The target is a NUDIX hydrolase protein from unclassified Caudoviricetes.

Target sequence: MTKVAVAGVIVKDGRHVLLGKRIGGIIDGYYVLPGGKLEDEESLKECLIRETLEETHLELKNISTNIAYREPDIKGFRFLMIYFRADVVDADALVNSEPDKCEGWGWYDIHDLPSPCWDLDPIKQFYPSALIKKKAI

Starting antibody Fv, with its heavy (HC) and light (LC) chains each numbered sequentially: VH: QVQLVQSGAEVKKPGASVKVSCKAFGYTFTDAALHWVRQAPGQGLEWVGWIHPRLGNTRYAQKFQGRVTMTRDTSISTAYMELSRLRSDDTAVYYCARYEVVGGEYRASWGQGTMVTVSS VL: DIQMTQSPSSVSASVGDRVTIACQASQYVEDDLNWYQQRPGKAPQLLIYKASSLKSGVPSRFSGSGSGTDFTLTINSLQPEDFATYYCQQNWDKKLTFGGGTKLEIK

Modelled complex:
């Protein structure tokens, strides 16, 4: 069965997106958005709110009505990834609540995103000017 | 070093409630979730749920939803698990456990366990 | 919910033997799979995290492998202290789901 996951393009001051460096799995070392699996009896927005709180302790506001999505196939397991854009109530409340899954969370300028970024395409769907920083030669 | 010290054994009648405590030493109590895991005599390990002490948010195994409440008191670095409407098949050792990542390495610390016996 | 199936449920072996324990998840769990050892009357102790990473202080005779749904714990050259019960445990969905356990007994 296809699994549904929800993640958030969470932004502070209109410019910086929340990303964390993943620990483990095939995307070990990738920068990812906060999110997780949809559970029974919750809406997509409830899932986003719950997962963001569990992973970062952040409270969201202005959660978008439109979404971006991806349909990755990871080792034969198919996922539907649903992305919302949201603002944060208090960016300074950020905590890394799951240190076994994430090295830490940071606020990154959307014109200078860290590499590699698993969720770059959804970020670009909400912010078409988003860019990965080129390394100096 | 991380140490988790649990309250003593309890004997309860069916229908009662039990509250087990877990006092944390050797780390900042609010930095990581505490899990509760039980083991009935001669049986395997069964996850009950977790609490993250910073905000007190919780997640429970579906089997225990509606009967378990996890709380904490950050002033004394202590977490609590309360199980209500006890049945004889709730007889088990109840552990608290904590996981952390230090320098990229996982560590796990378990309390000594609290025997809860439910009998008429 | 994710189910974790261990096999065998018990095994008899001698000191010096090599033992392999299997763990299968009912759905994809990536590498979010841990292995624990539990001696009688004691709390479980972490051996392997993230499927294959050996916890510091755990003897090198222990090793873990696998990803996705199929995982293996191997113990080379068994020692007397290795006679215990072993559990796999996933946390891919943030719930700790344990396997049924494998009891390793002296032959």
């Amino acid at each position: 069965m296809t699994k549904v996951a929800v993640a958030g393009v969470i932004v502070k001051d209109g410019r910086h997106v929340l990303l964390g460096k993943r620990i483990g799995g095939i995307i070990d070392g990738y920068y990812v958005l906060p999110g997780g699996k949809l559970e029974d009896e919750e809406s997509l927005k409830e899932c986003l709110i719950r997962e963001t709180l569990e992973e970062t302790h952040l409270e969201l506001k202005n959660i978008s009505t439109n979404i971006a999505y991806r349909e990755p196939d990871i080792k034969g397991f198919r996922f539907l990834m649903i992305y919302f854009r949201a603002d944060v109530v208090d960016a300074d409340a950020l905590v890394n609540s799951e240190p076994d899954k994430c090295e830490g969370w940071g606020w990154y300028d959307i014109h200078d995103l860290p590499s590699p970024c698993w969720d770059l395409d959804p970020i670009k769907q909400f912010y078409p000017s988003a860019l990965i920083k080129k390394k100096a030669i | 070093q991380v140490q988790l010290v649990q309250s003593g054994a309890e004997v309860k009648k069916p229908g009662a409630s039990v509250k087990v405590s877990c006092k944390a030493f050797g780390y900042t109590f609010t930095d990581a979730a505490l899990h509760w895991v039980r083991q009935a005599p001669g049986q395997g390990l069964e996850w009950v749920g977790w609490i993250h002490p910073r905000l007190g948010n919780t997640r429970y195994a579906q089997k225990f939803q509606g009967r378990v409440t996890m709380t904490r008191d950050t002033s004394i670095s202590t977490a609590y698990m309360e199980l209500s409407r006890l049945r004889s098949d709730d007889t088990a050792v109840y552990y608290c456990a904590r996981y952390e990542v230090v320098g990229g390495e996982y560590r796990a610390s378990w309390g000594q366990g609290t025997m809860v016996t439910v009998s008429s | 919910d994710i189910q974790m199936t261990q096999s065998p449920s018990s095994v008899s072996a001698s000191v010096g033997d090599r033992v392999t324990i299997a763990c299968q998840a009912s759905q994809y769990v990536e590498d979010d799979l841990n292995w624990y050892q539990q001696r009688p009357g004691k709390a479980p102790q972490l051996l392997i995290y993230k499927a294959s990473s050996l916890k510091s202080g755990v003897p090198s005779r222990f090793s873990g492998s696998g990803s996705g749904t199929d995982f293996t714990l191997t113990i080379n050259s068994l020692q007397p202290e290795d006679f215990a019960t072993y559990y796999c445990q996933q946390n891919w969905d943030k719930k700790l789901t344990f396997g049924g356990g494998t009891k390793l007994e002296i032959k």

Every structure and binding change here is a computed prediction rather than a measurement.

## Variant 1

Does HC L55N + HC V101F + LC Y28S do anything to binding? Yes, it is predicted to weaken it greatly. Beforehand, HC L55 rests on target H57, HC V101 on target P99 and D100, and LC Y28 on target I74, K75, F77 and F79. The variant cannot be placed reliably, so the cause stays unclear.

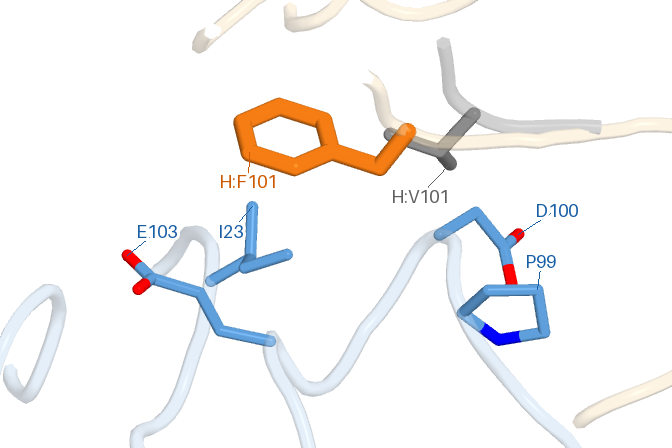
HC V101F near target I23, P99, D100 and E103, with the old side chain gray, the new one orange and target residues blue. In every panel, a dashed line is a polar contact in that particular model; the discussion ignores those that don't recur across predictions.

## Variant 2

If you can afford only improvements, does LC Y28F + LC E30D + LC N91K qualify? It does: predicted binding rises sharply, and this becomes the working design. LC K91 turns a hydrogen bond with target D100 into a salt bridge. LC F28 stays against the target's hydrophobic patch, exchanging K75 for I26. The shorter LC D30 gives up a salt bridge to target R22 but hydrogen-bonds to the I26 backbone. Any of these may contribute.

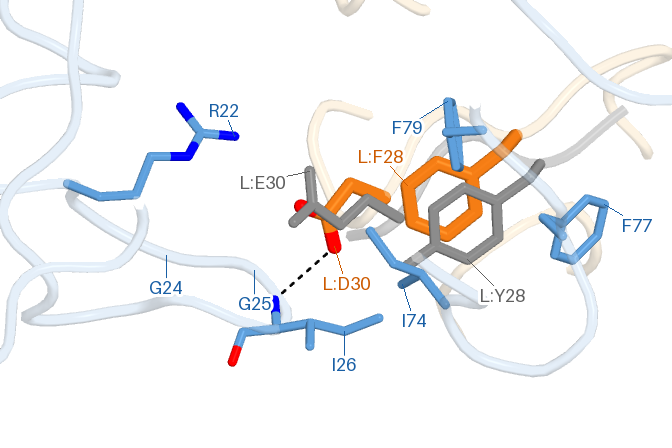
LC Y28F + LC E30D near target R22, G25, I26, I74, F77 and F79.

## Variant 3

How does HC Y99F compare with the working design? It is predicted to bind about equally and is not kept. Neither ring touches the target steadily, which suggests the hydroxyl is dispensable.

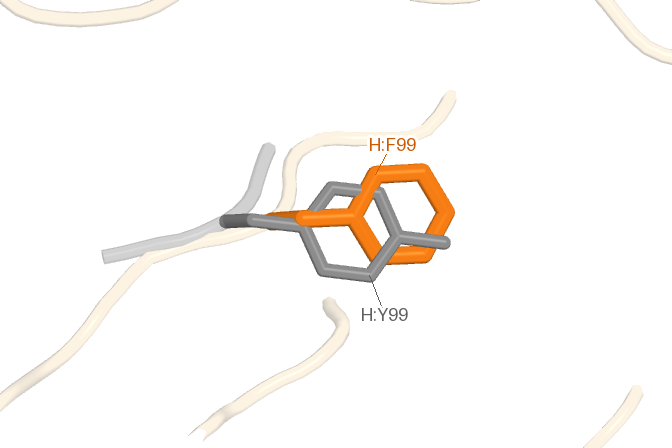
HC Y99F, with no target residue close enough to draw.

## Variant 4

Does HC H52L + HC R54K + HC N57L affect binding? Yes, it strengthens predicted binding, and all three substitutions carry forward. HC L52 lies against target E54 instead of H57, HC L57 touches target E54 as well as L53, and HC K54 retains target H57 and V95. The leucines plausibly suit the nonpolar parts of this helix, though neither is tested alone.

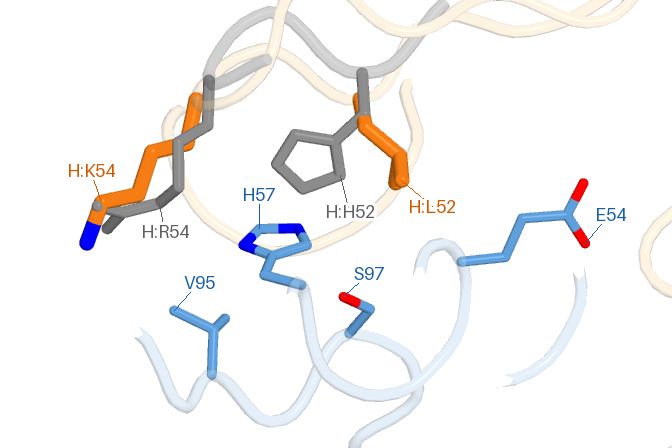
HC R54K + HC H52L near target E54, H57, V95 and S97.

## Variant 5

Would a budget reserved for improvements cover LC D31Q? It would: predicted binding goes up, and the substitution joins the working design. Glutamine still touches target G25 but loses the hydrogen bond to its backbone, while neighboring LC D30 gains a salt bridge to target R22. Removing a charge from this run of aspartates may help the loop settle.

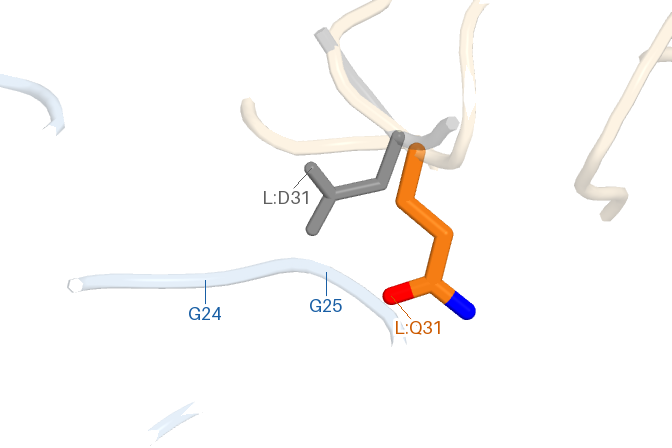
LC D31Q beside target G24 and G25.

## Variant 6

How does HC L55V + HC Y99R + LC Q31I bind relative to the working design? Far more weakly, by prediction. HC R99 gains a salt bridge to target D100 and LC I31 adds contact with target G24, but the shorter HC V55 loses target H57. Elsewhere, LC F28 loses target I74. A new salt bridge evidently does not guarantee a better interface.

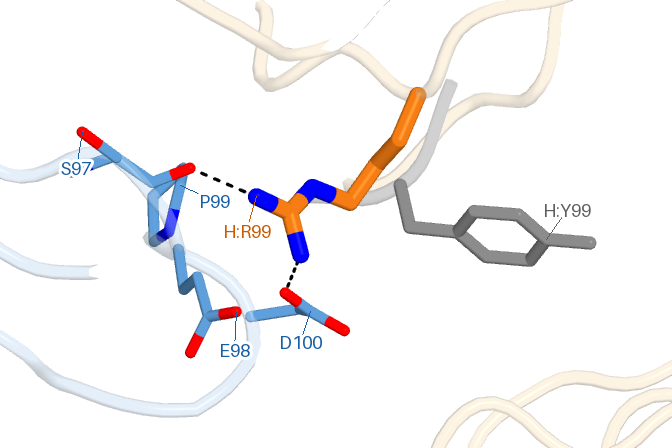
HC Y99R near target S97, E98, P99 and D100.

## Variant 7

Does HC L52Y change binding at all? Yes, it is predicted to weaken it. Leucine's contact with target E54 gives way to a hydrogen bond from tyrosine to the target's S97 backbone, and HC A32 and HC Y99 lose target P99 and D100, respectively. The ring may be too bulky to sit between the helix and this loop.

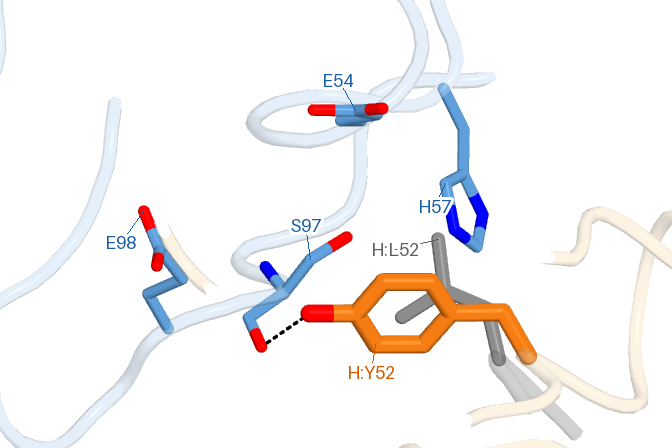
HC L52Y near target E54, H57, S97 and E98.

## Variant 8

If only gains count, does HC D31E + HC L57G + HC V101N qualify? It doesn't; predicted binding goes down. HC E31 and HC N101 keep their predecessors' contacts, whereas HC G57 has no side chain to lay against target L53, and HC L55 loses that residue too. Uncovering L53 is a likely cost, although the glycine is not tested separately.

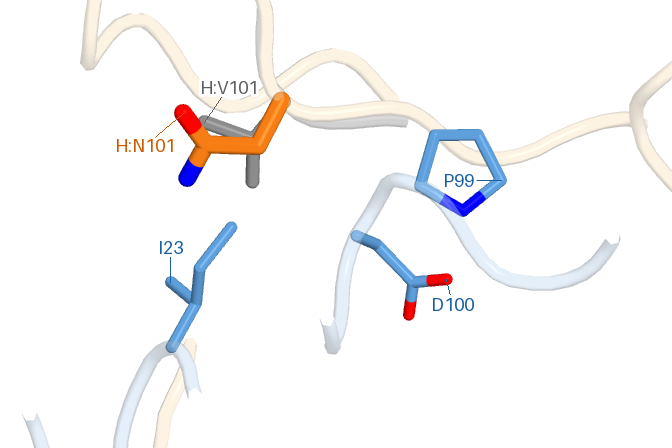
HC V101N near target I23, P99 and D100.

## Variant 9

How does HC R59Q fare against the working design? It is expected to bind much more weakly. Arginine forms salt bridges with target E39 and E54, which the shorter, neutral glutamine only grazes. That charge pairing appears to matter despite nearby target R50, and a new bridge from LC K95 to target E39 does not compensate.

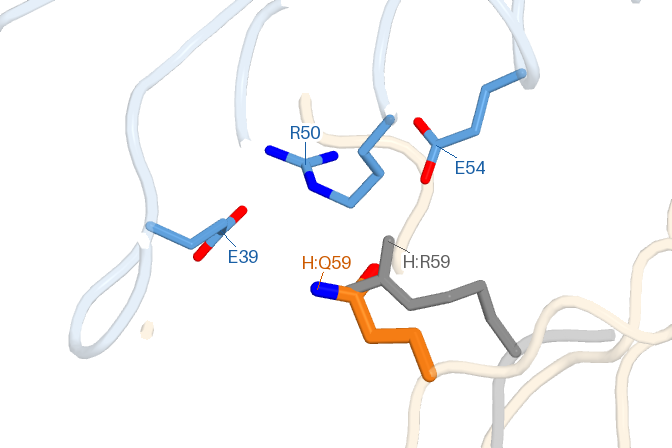
HC R59Q near target E39, R50 and E54.

## Variant 10

Does HC L52F + HC K54R + LC F28Y have any effect? Yes, predicted binding falls steeply. The replaced HC residues touch target E54, H57 and V95, and LC F28 covers the hydrophobic patch. No dependable arrangement emerges for the variant, though variant 7 makes the ring at HC 52 a suspect.

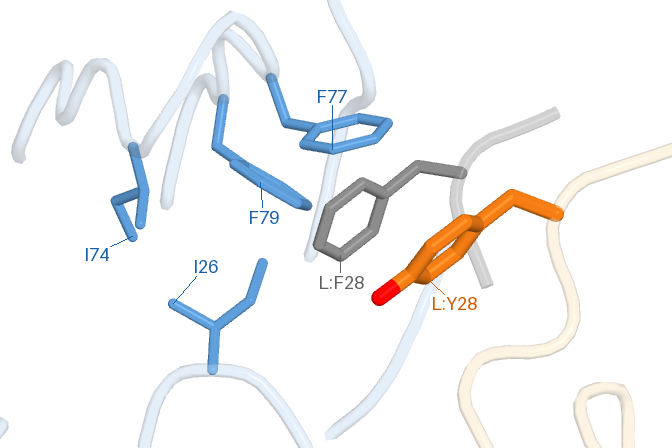
LC F28Y near target I26, I74, F77 and F79.

## Variant 11

Does HC Y99V earn a place if you keep only improvements? It doesn't; predicted binding is essentially flat. Valine touches target D100, as tyrosine does in the working design, so this position seems not to need a ring.

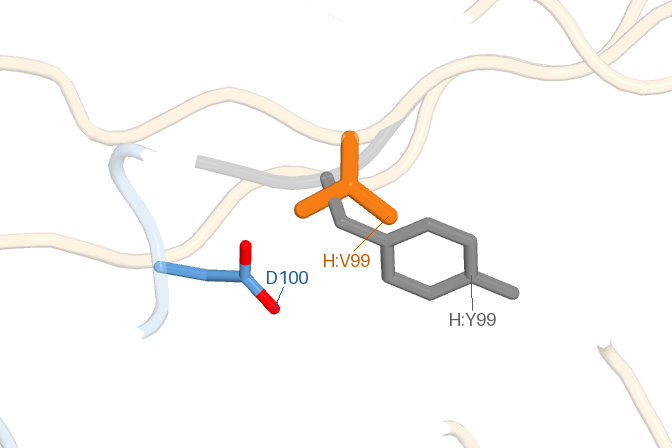
HC Y99V beside target D100.

## Variant 12

How does HC L52Y + LC D30Q + LC W92Y compare? Its predicted binding is far weaker than the working design's, and its placement is too uncertain to read contacts from. It repeats the unfavorable HC Y52, removes the LC D30 charge that pairs with target R22, and shrinks LC W92, whose backbone bonds to target K101. The LC substitutions' shares in the loss are unknown.

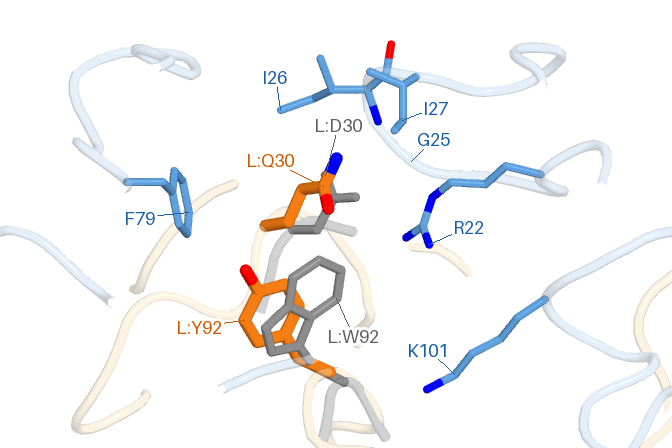
LC D30Q + LC W92Y laid onto the earlier design's pose, near target R22, G25, I26, F79 and K101.

## Variant 13

Does HC L55I + LC F28Y + LC K91N alter binding? Yes, it weakens predicted binding. HC I55 keeps target L53 and H57, LC Y28 loses target I26, and LC N91 reduces the salt bridge with target D100 to a hydrogen bond. The missing charge is a plausible cause, consistent with variant 2.

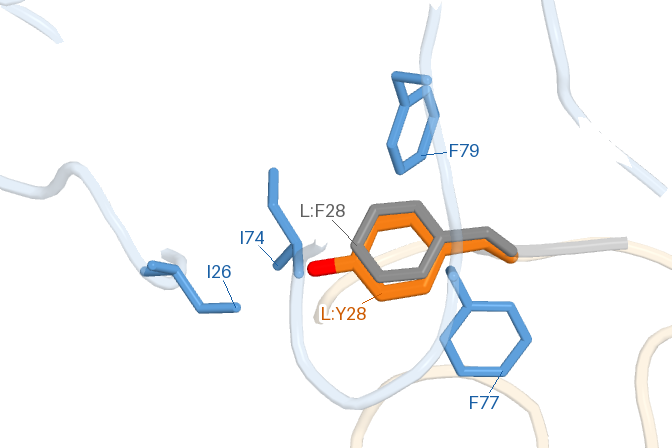
LC F28Y among target I26, I74, F77 and F79.

## Variant 14

With room only for improvements, does LC F28Y alone qualify? It doesn't; modelled binding stays about level. Tyrosine loses target I26 but keeps I74, F77 and F79. Either ring seems to serve, which points toward the accompanying substitutions in variants 2, 10 and 13.

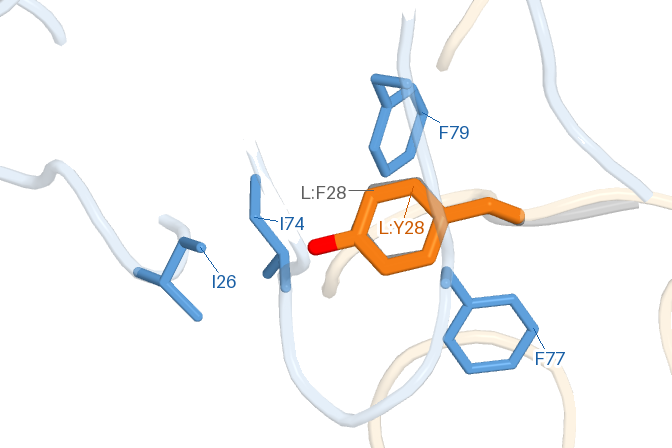
LC F28Y beside target I26, I74, F77 and F79.

## Variant 15

How does HC D31Y + HC L55T + LC F28V bind next to the working design? Much more weakly, according to the prediction, which finds no trustworthy fit. HC D31 normally touches target V95, while HC L55 and LC F28 cover largely nonpolar surfaces. Shrinking those last two may leave gaps, but there are no contacts to confirm it.

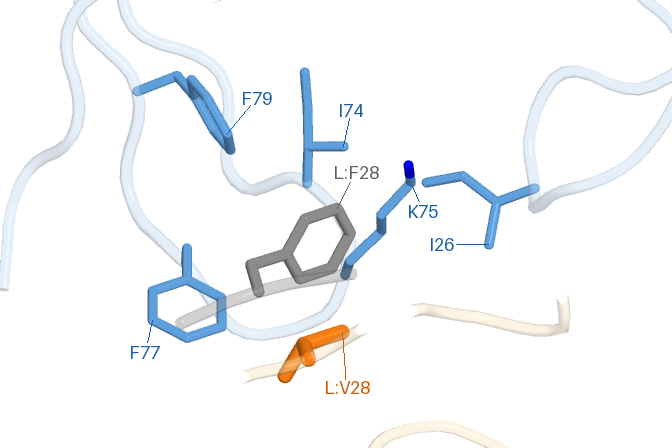
LC F28V near target I26, I74, K75, F77 and F79.

## Variant 16

Does HC L55R + HC E100P + HC V101T make a difference? Yes, predicted binding drops sharply, and the antibody shifts position. HC R55 trades target H57 for a salt bridge with target E59. HC P100 loses glutamate's faint contact with target P99 and D100, and HC T101 leaves that loop for target E55, giving up a backbone hydrogen bond. Proline may distort CDR-H3, though its effect is not isolated.

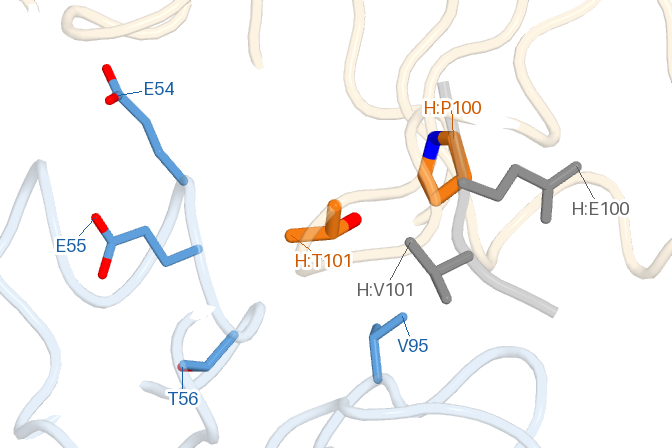
HC V101T + HC E100P near target E54, E55, T56 and V95, with the old binder laid onto the new pose.

## The resulting design

Variant 5 is the best overall, with far stronger predicted binding than the start and a confidently modelled interface. It carries HC H52L + HC R54K + HC N57L and LC Y28F + LC E30D + LC D31Q + LC N91K.

Final sequence: VH: QVQLVQSGAEVKKPGASVKVSCKAFGYTFTDAALHWVRQAPGQGLEWVGWILPKLGLTRYAQKFQGRVTMTRDTSISTAYMELSRLRSDDTAVYYCARYEVVGGEYRASWGQGTMVTVSS VL: DIQMTQSPSSVSASVGDRVTIACQASQFVDQDLNWYQQRPGKAPQLLIYKASSLKSGVPSRFSGSGSGTDFTLTINSLQPEDFATYYCQQKWDKKLTFGGGTKLEIK

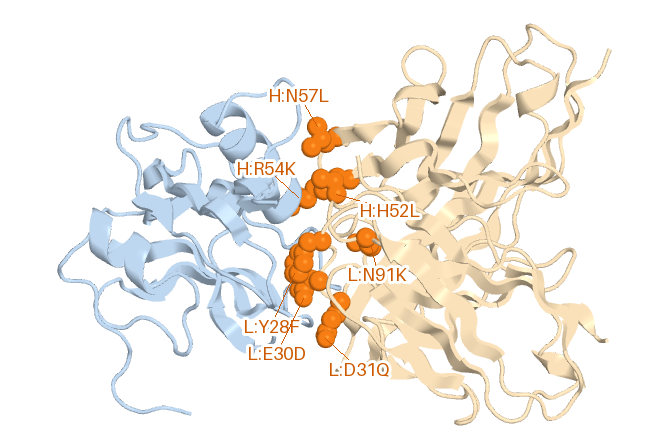
The final complex, with the target pale blue, the binder pale orange and side chains that differ from the start as orange spheres.

## What does this target want?

The predictions favor positive side chains facing the target's acids. The clearest case is HC R59 against target E39 and E54, joined by LC K91 at target D100 and the unvaried LC K94 at target E51, E54 and E55. Opposite target R22 and K101 sit acidic LC D30 and LC D32, with neutral glutamine preferred to aspartate between them.

They also favor an aromatic ring at LC 28 over target I74, F77 and F79, leucines at HC 52, 55 and 57 along the target's L53 to H57 stretch, and an HC 101 backbone held against target P99, although much of this evidence comes from combined substitutions. HC 99 tolerates tyrosine, phenylalanine or valine.

The predictions argue most directly against neutralizing HC 59 or placing a bulky ring at HC 52. Small residues at LC 28, glycine at HC 57, proline at HC 100 and replacements for HC L55 appear only in losing combinations, so they call for caution.